# Designing a minibinder against the toxin RelE

The target is the addiction module toxin RelE from Methylobacteriaceae.

Target sequence: MRIYATSAFARLAGKEGVSDADLIDAVERAERGQIDGPIGKLLIKQRIARPAQGRARGFRAILAHKVGEVVVFLYLFPKSARANLTGPERAAYQDYAETLTRHTEADFARLVAERGWRQIG

Starting minibinder: MDEDERRMEEYYKEFKKLLKKLEDDSKYFDALDEFIDAMQEARDYEYSLKVKIEFIFKLMKKFIEKMAKKKR

This is the structural model for those sequences.
């Protein structure tokens, strides 16, 4: 299982203090079927728990999940922002996740090397 | 559905028509990636603006209340 974050997600996660351990935990829970909810065939909304930050409530994120052996963090909702995507937003993320199903390991490595993506874990 | 969401839906439909003219999966992905980045920036801007407006109103309220107590 390989875990990536898009450049946009990585920027927001850094800004909000979300650690790699928090992201790995979110993926491990999703692998056990513990998700905030499905959004589409390849998309889930997932809660990111932050025990080290005083707990109770973490952030919510959009993940491309079950993209072969890959999980991609796409968007981190700001704490007080609306947690739901609009129809057009969901459609855009759905189309984006579909493209990721055709990415090879070399494609993801290039995104990390050249497009600001991060590999986590 | 509010007016902004309706307009965004129309824009995305037009964008998808343009995307379908791209023959190369790499170009298709790059165009979508740019759209997603722009969409996320728009969400971040909207959120940031709302927070700034709330902060400004809190300061204005404090100022006005202070001025009212200094009435002459």
């Amino acid at each position: 299982m390989r875990i990536y974050a898009t450049s946009a997600f990585a920027r927001l996660a850094g800004k909000e203090g979300v650690s790699d351990a928090d992201l790995i935990d979110a993926v491990e829970r999703a692998e056990r079927g513990q998700i905030d909810g499905p959004i589409g065939k390849l998309l889930i909304k997932q809660r990111i728990a932050r025990p080290a930050q005083g707990r109770a409530r973490g952030f919510r994120a959009i993940l491309a999940h079950k993209v072969g052996e890959v999980v991609v963090f796409l968007y981190l909702f700001p704490k007080s922002a609306r947690a739901n995507l609009t129809g057009p937003e969901r459609a855009a993320y759905q189309d984006y996740a579909e493209t990721l199903t055709r990415h090879t390991e070399a494609d993801f490595a290039r995104l990390v090397a050249e497009r600001g993506w991060r590999q986590i874990g | 559905m509010d007016e902004d969401e309706r307009r965004m839906e129309e824009y995305y439909k037009e964008f998808k028509k343009l995307l379908k003219k791209l023959e190369d999966d790499s170009k298709y992905f790059d165009a979508l990636d740019e759209f997603i980045d722009a969409m996320q920036e728009a969400r971040d801007y909207e959120y940031s603006l709302k927070v700034k407006i709330e902060f400004i109103f809190k300061l204005m309220k404090k100022f006005i209340e202070k001025m009212a107590k200094k009435k002459r």

All structures and effects on binding here are computational predictions, not measurements.

## Helices 1 and 2 and the loop beyond

It seems that the Y12->F + M39->F + Y47->L variant binds less strongly than the starting design, going by the prediction. Without its hydroxyl, binder position 12 cannot hydrogen bond to target D95. F39 keeps target E89 but loses A92 and Y93, and L47 gives up the tyrosine's contacts with target P78, S80 and A81. Any of these losses could matter.

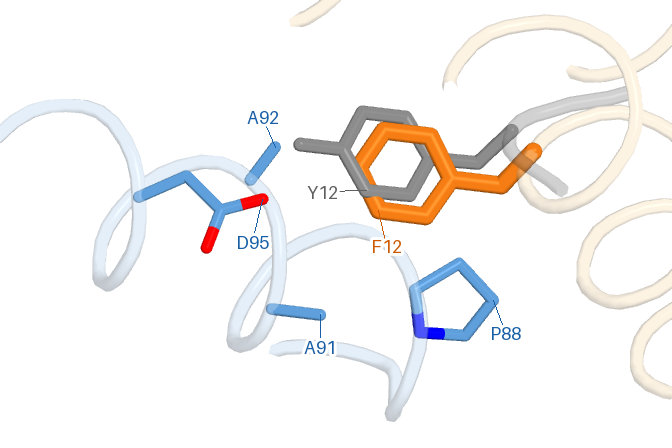
Y12->F near target P88, A91, A92 and D95, with the old side chain gray, the new one orange and target residues blue. Each close-up shows one of several predicted models, with close polar atoms joined by dashes; the text goes by what most predictions agree on, which may be fewer bonds.

S26->N + D33->E is predicted to leave binding about unchanged. N26 gains a hydrogen bond to target R110. E33 keeps the salt bridge to target R115 but moves its hydrogen bond from Y96 to W117. Binder D25 loses its salt bridge to target R102, so gains and losses may cancel. Neither substitution is kept.

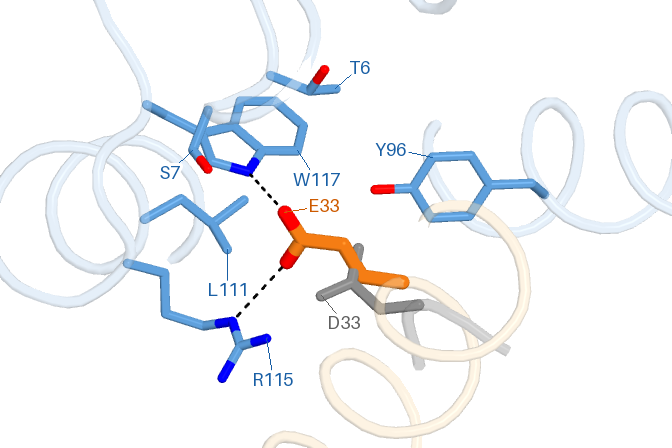
D33->E near target Y96, R115 and W117.

For K13->R + F35->Y + K50->E, the call is much stronger predicted binding, making this the best design so far. The contacts hardly explain it: Y35 rests against target A92 as the phenylalanine did, and positions 13 and 50 have no lasting contact before or after. All three carry forward.

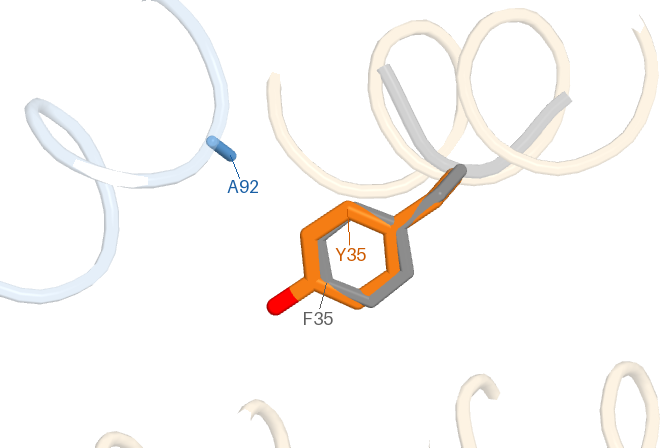
F35->Y beside target A92.

The D33->E + Y47->F pair reduces predicted affinity relative to that design. E33 again trades its hydrogen bond to target Y96 for one to W117. Binder Y47 is already off the target in this background, and F47 stays off, so the cause is unclear.

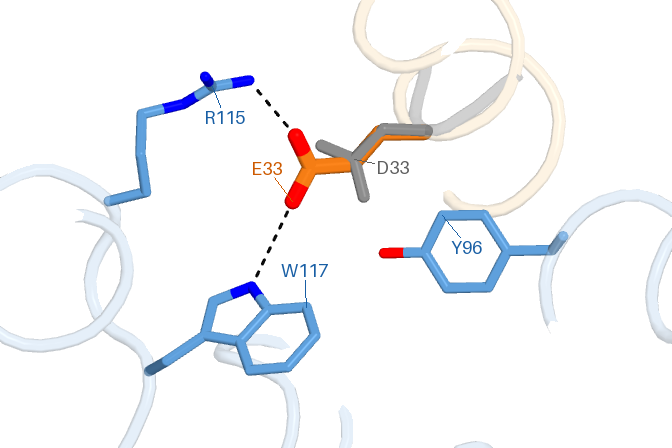
D33->E with target Y96, R115 and W117.

With K16->I + S26->N + M67->A in place, predicted binding rises, and this becomes the best design so far. I16 loses the lysine's salt bridge and only grazes target D95, while positions 26 and 67 make no stable contact. The gain is unexplained, but that salt bridge appears dispensable.

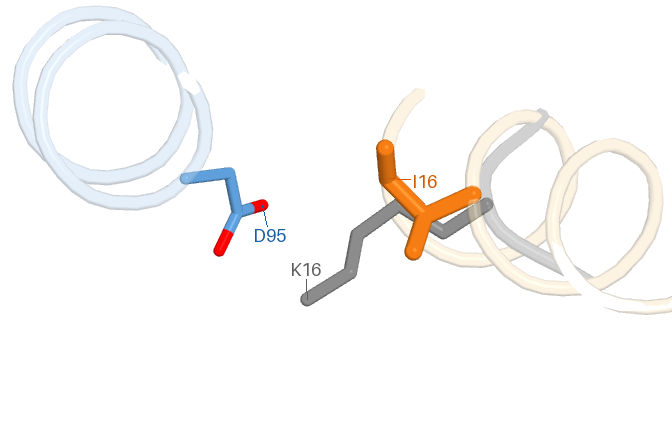
K16->I beside target D95.

## Central helix 2 and its neighbors

The Y11->E + D33->E + I53->F variant appears to bind far less strongly in the model than the best design so far. E33 makes its familiar switch from target Y96 to W117. Positions 11 and 53 stay clear of the target, so they may instead disturb the binder's own fold.

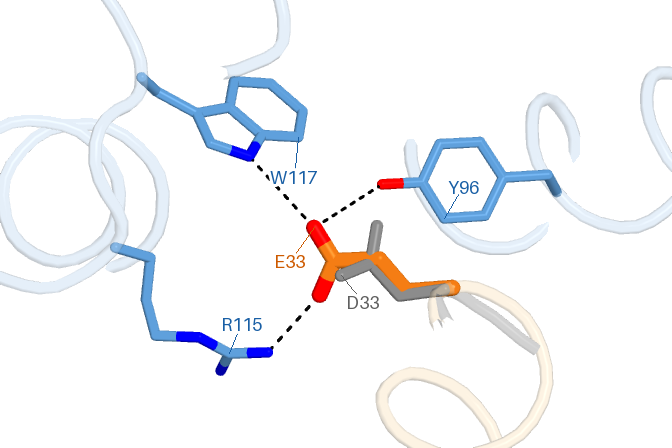
D33->E among target Y96, R115 and W117.

I36->V + D37->E + I53->F greatly weakens modelled binding. The shorter V36 still meets target Y93 and Y96 but no longer reaches A92. E37 adds a salt bridge to target R11, which does not rescue the combination. I53->F recurs here, making it a suspect too.

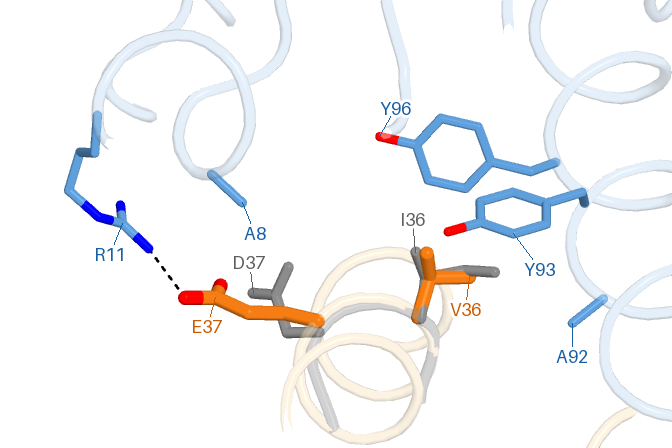
I36->V and D37->E with target A8, R11, A92, Y93 and Y96.

For E9->Y + D33->E + I36->V, the prediction is weaker binding. Y9 covers target G87, P88 and A91, where the glutamate only brushed P88. V36 keeps all of the isoleucine's partners this time, and E33 again loses the hydrogen bond to target Y96. Added contact alone evidently guarantees nothing.

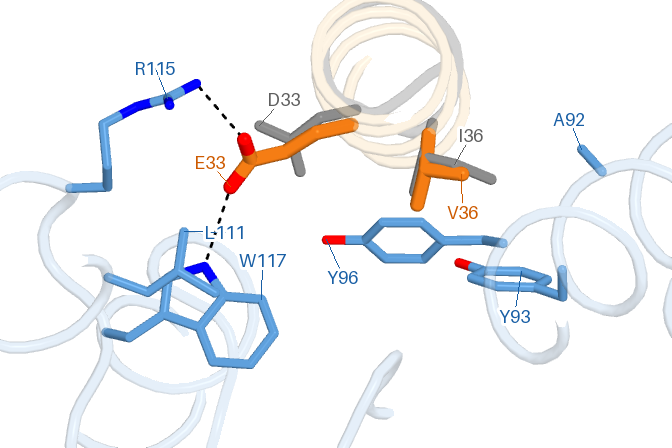
D33->E and I36->V with target A92, Y93, Y96, R115 and W117.

## Around the target's 86–93 stretch and Y75

The E5->V + Y35->Q + D44->E substitutions sharply reduce predicted affinity, and the binder can no longer be placed reliably. Previously, E5 lay against target T86 and P88 and hydrogen bonded to the G87 backbone, Y35 touched target A92, and D44 hydrogen bonded to target Y75. Valine's side chain cannot hydrogen bond and glutamine lacks the ring, though neither effect is isolated.

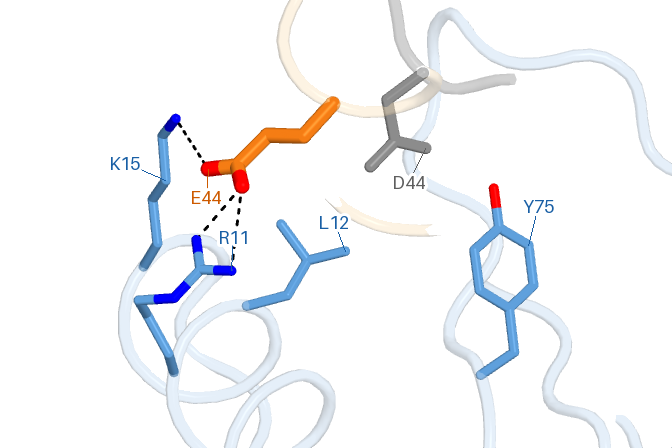
D44->E near target R11, L12, K15 and Y75.

With E5->P + E9->Y + M39->Y in place, predicted binding falls steeply, again without a trustworthy arrangement of the complex. Y9 allowed one earlier, which points toward the other two. Proline may distort helix 1, and a rigid tyrosine may fit poorly where flexible M39 lay across target E89, A92 and Y93.

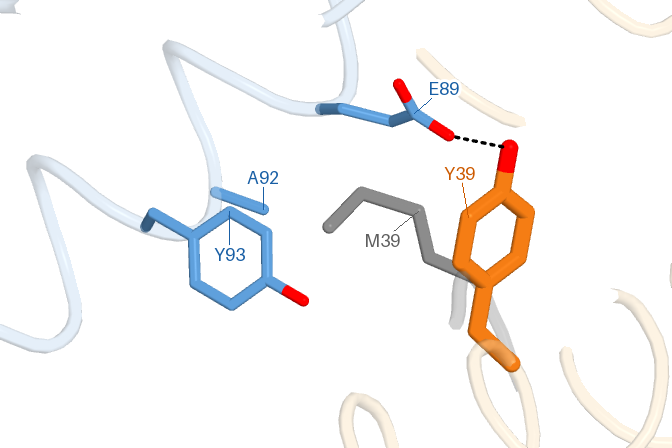
M39->Y near target E89, A92 and Y93.

## The length of helix 2

It seems that D25->R + Q40->S + R43->L binds far less strongly, as modelled. S40 keeps a hydrogen bond to target Y93 but loses the one to the L74 backbone. L43 finds nonpolar contact with target L85 and Y93, yet forfeits arginine's salt bridge to E89 and hydrogen bonds to the R82 and N84 backbones. That polar network probably outweighs the new packing and R25's new salt bridge to target D107.

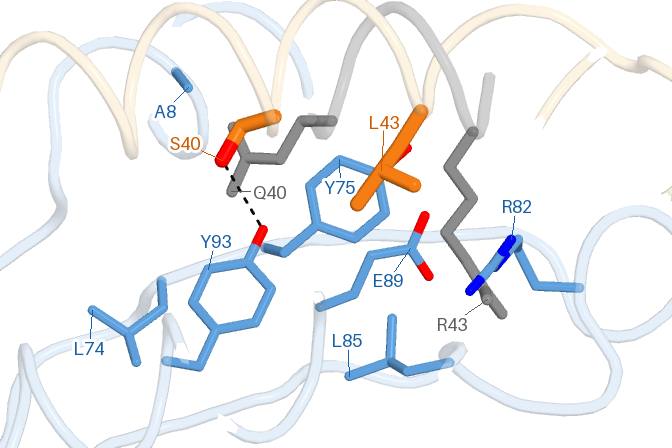
R43->L and Q40->S with target L74, Y75, R82, L85, E89 and Y93.

E5->D + F29->L + D37->L is predicted to weaken binding severely, and the binder shifts on the target. The shorter D5 loses its hydrogen bond to target G87. L29 stays among target Y96, L100 and H103 but misses L111, suggesting this hydrophobic patch suits the larger ring. L37 gains contact with target A8 and L12, while binder D33 loses its salt bridge to target R115.

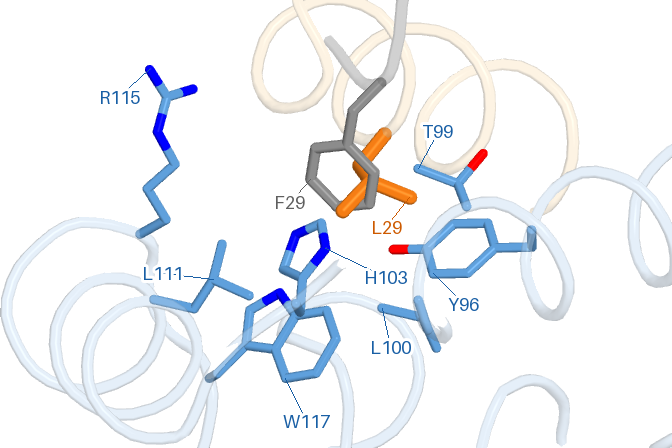
F29->L among target Y96, T99, L100, H103 and L111.

For Y28->A + I36->V + M39->Q, the computed call is weaker binding. A28 cannot reach target T99, and V36 loses target A92. Q39 hydrogen bonds to the backbone of target E89 but leaves A92 and Y93. Thinner nonpolar coverage of this target helix is a plausible cause.

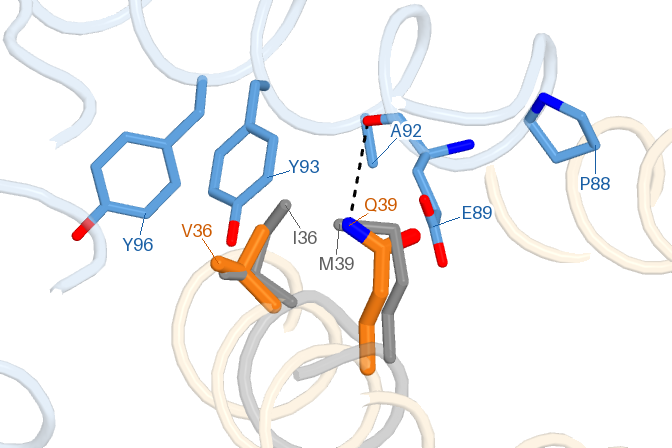
M39->Q and I36->V with target E89, A92, Y93 and Y96.

## Position 9 and the other helices

The E9->M + D44->E pair enhances predicted affinity and becomes the best design so far. M9 spreads over target G87, P88 and A91, a largely nonpolar surface that should suit methionine better than a charged glutamate. E44 lets go of target Y75, while binder R43 gains contact with target F77 and is no longer close to the positive charge of R82. Either substitution could contribute.

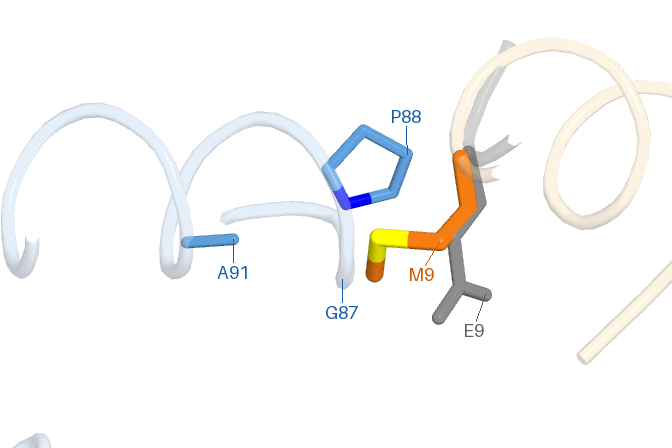
E9->M against target G87, P88 and A91.

With M9->F + L32->Q + I36->V in place, predicted binding drops far below that design. F9 loses target G87, and V36 loses target A92. Q32 exchanges leucine's close fit against target D95 and Y96 for a hydrogen bond to T99, apparently a poor trade, though all three changes may share the cost.

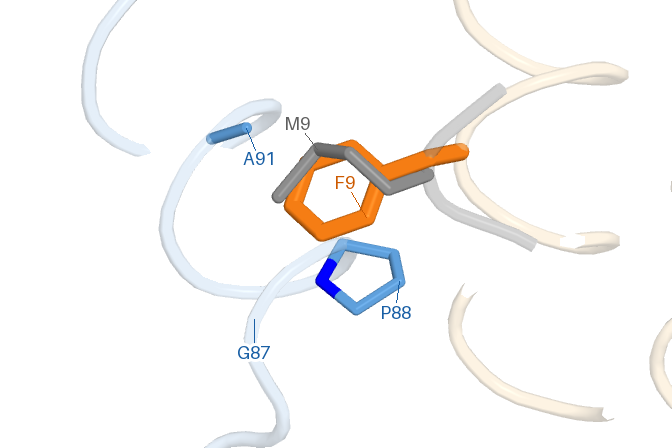
M9->F near target G87, P88 and A91.

The L49->D + K52->M + I53->F variant seems, by prediction, to bind less strongly than the best design so far. These helix 3 positions have no persistent target contact before or after, so any effect is presumably indirect, perhaps through the binder's own packing.

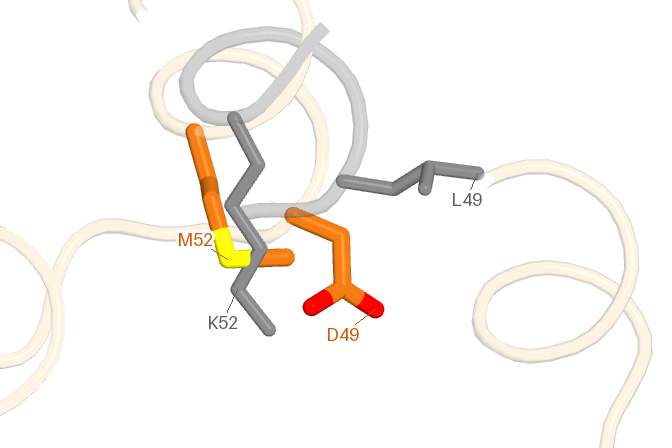
L49->D and K52->M, with no target residue close enough to draw.

## What this target wants

The overall best carries E9->M + K13->R + K16->I + S26->N + F35->Y + D44->E + K50->E + M67->A. It has a confidently modelled interface and is predicted to bind far more strongly than the start.

Final sequence: MDEDERRMMEYYREFIKLLKKLEDDNKYFDALDEYIDAMQEAREYEYSLEVKIEFIFKLMKKFIEKAAKKKR

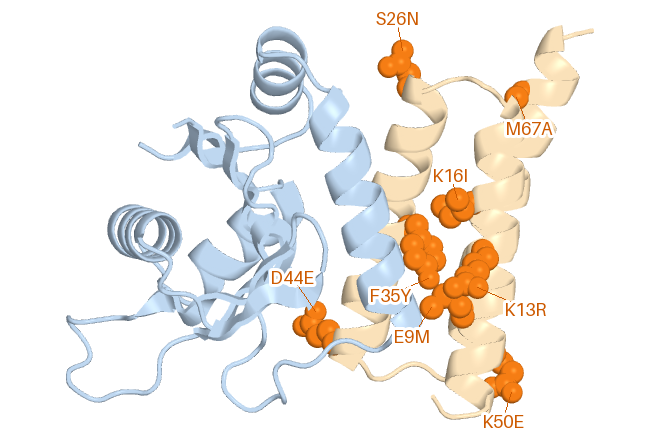
The final complex, with the target pale blue, the binder pale orange and side chains that differ from the start as orange spheres.

The predictions favor nonpolar coverage of the target from G87 to L111. Binder M8 and M9 cover target P88, and Y12 and Y35 put aromatic rings against target A92. Binder L32, I36 and M39 supply aliphatic packing from target E89 to Y96, while Y28 meets target T99 and F29 reaches target L100 and L111.

Around that core, they favor specific polar partners: binder E5 for the target G87 backbone, Y12's hydroxyl for target D95, and acidic D25, D30 and D33 for target R102 and R115. Binder Q40 and R43 offer long polar side chains to target L74, E89 and the R82–N84 loop.

The predictions argue against replacing E5, shrinking F29 or I36, making L32 polar, swapping M39 for an aromatic or polar residue, stripping the Q40 and R43 hydrogen bonds, or putting phenylalanine at 53. Since every variant combines substitutions, these are leads rather than isolated effects.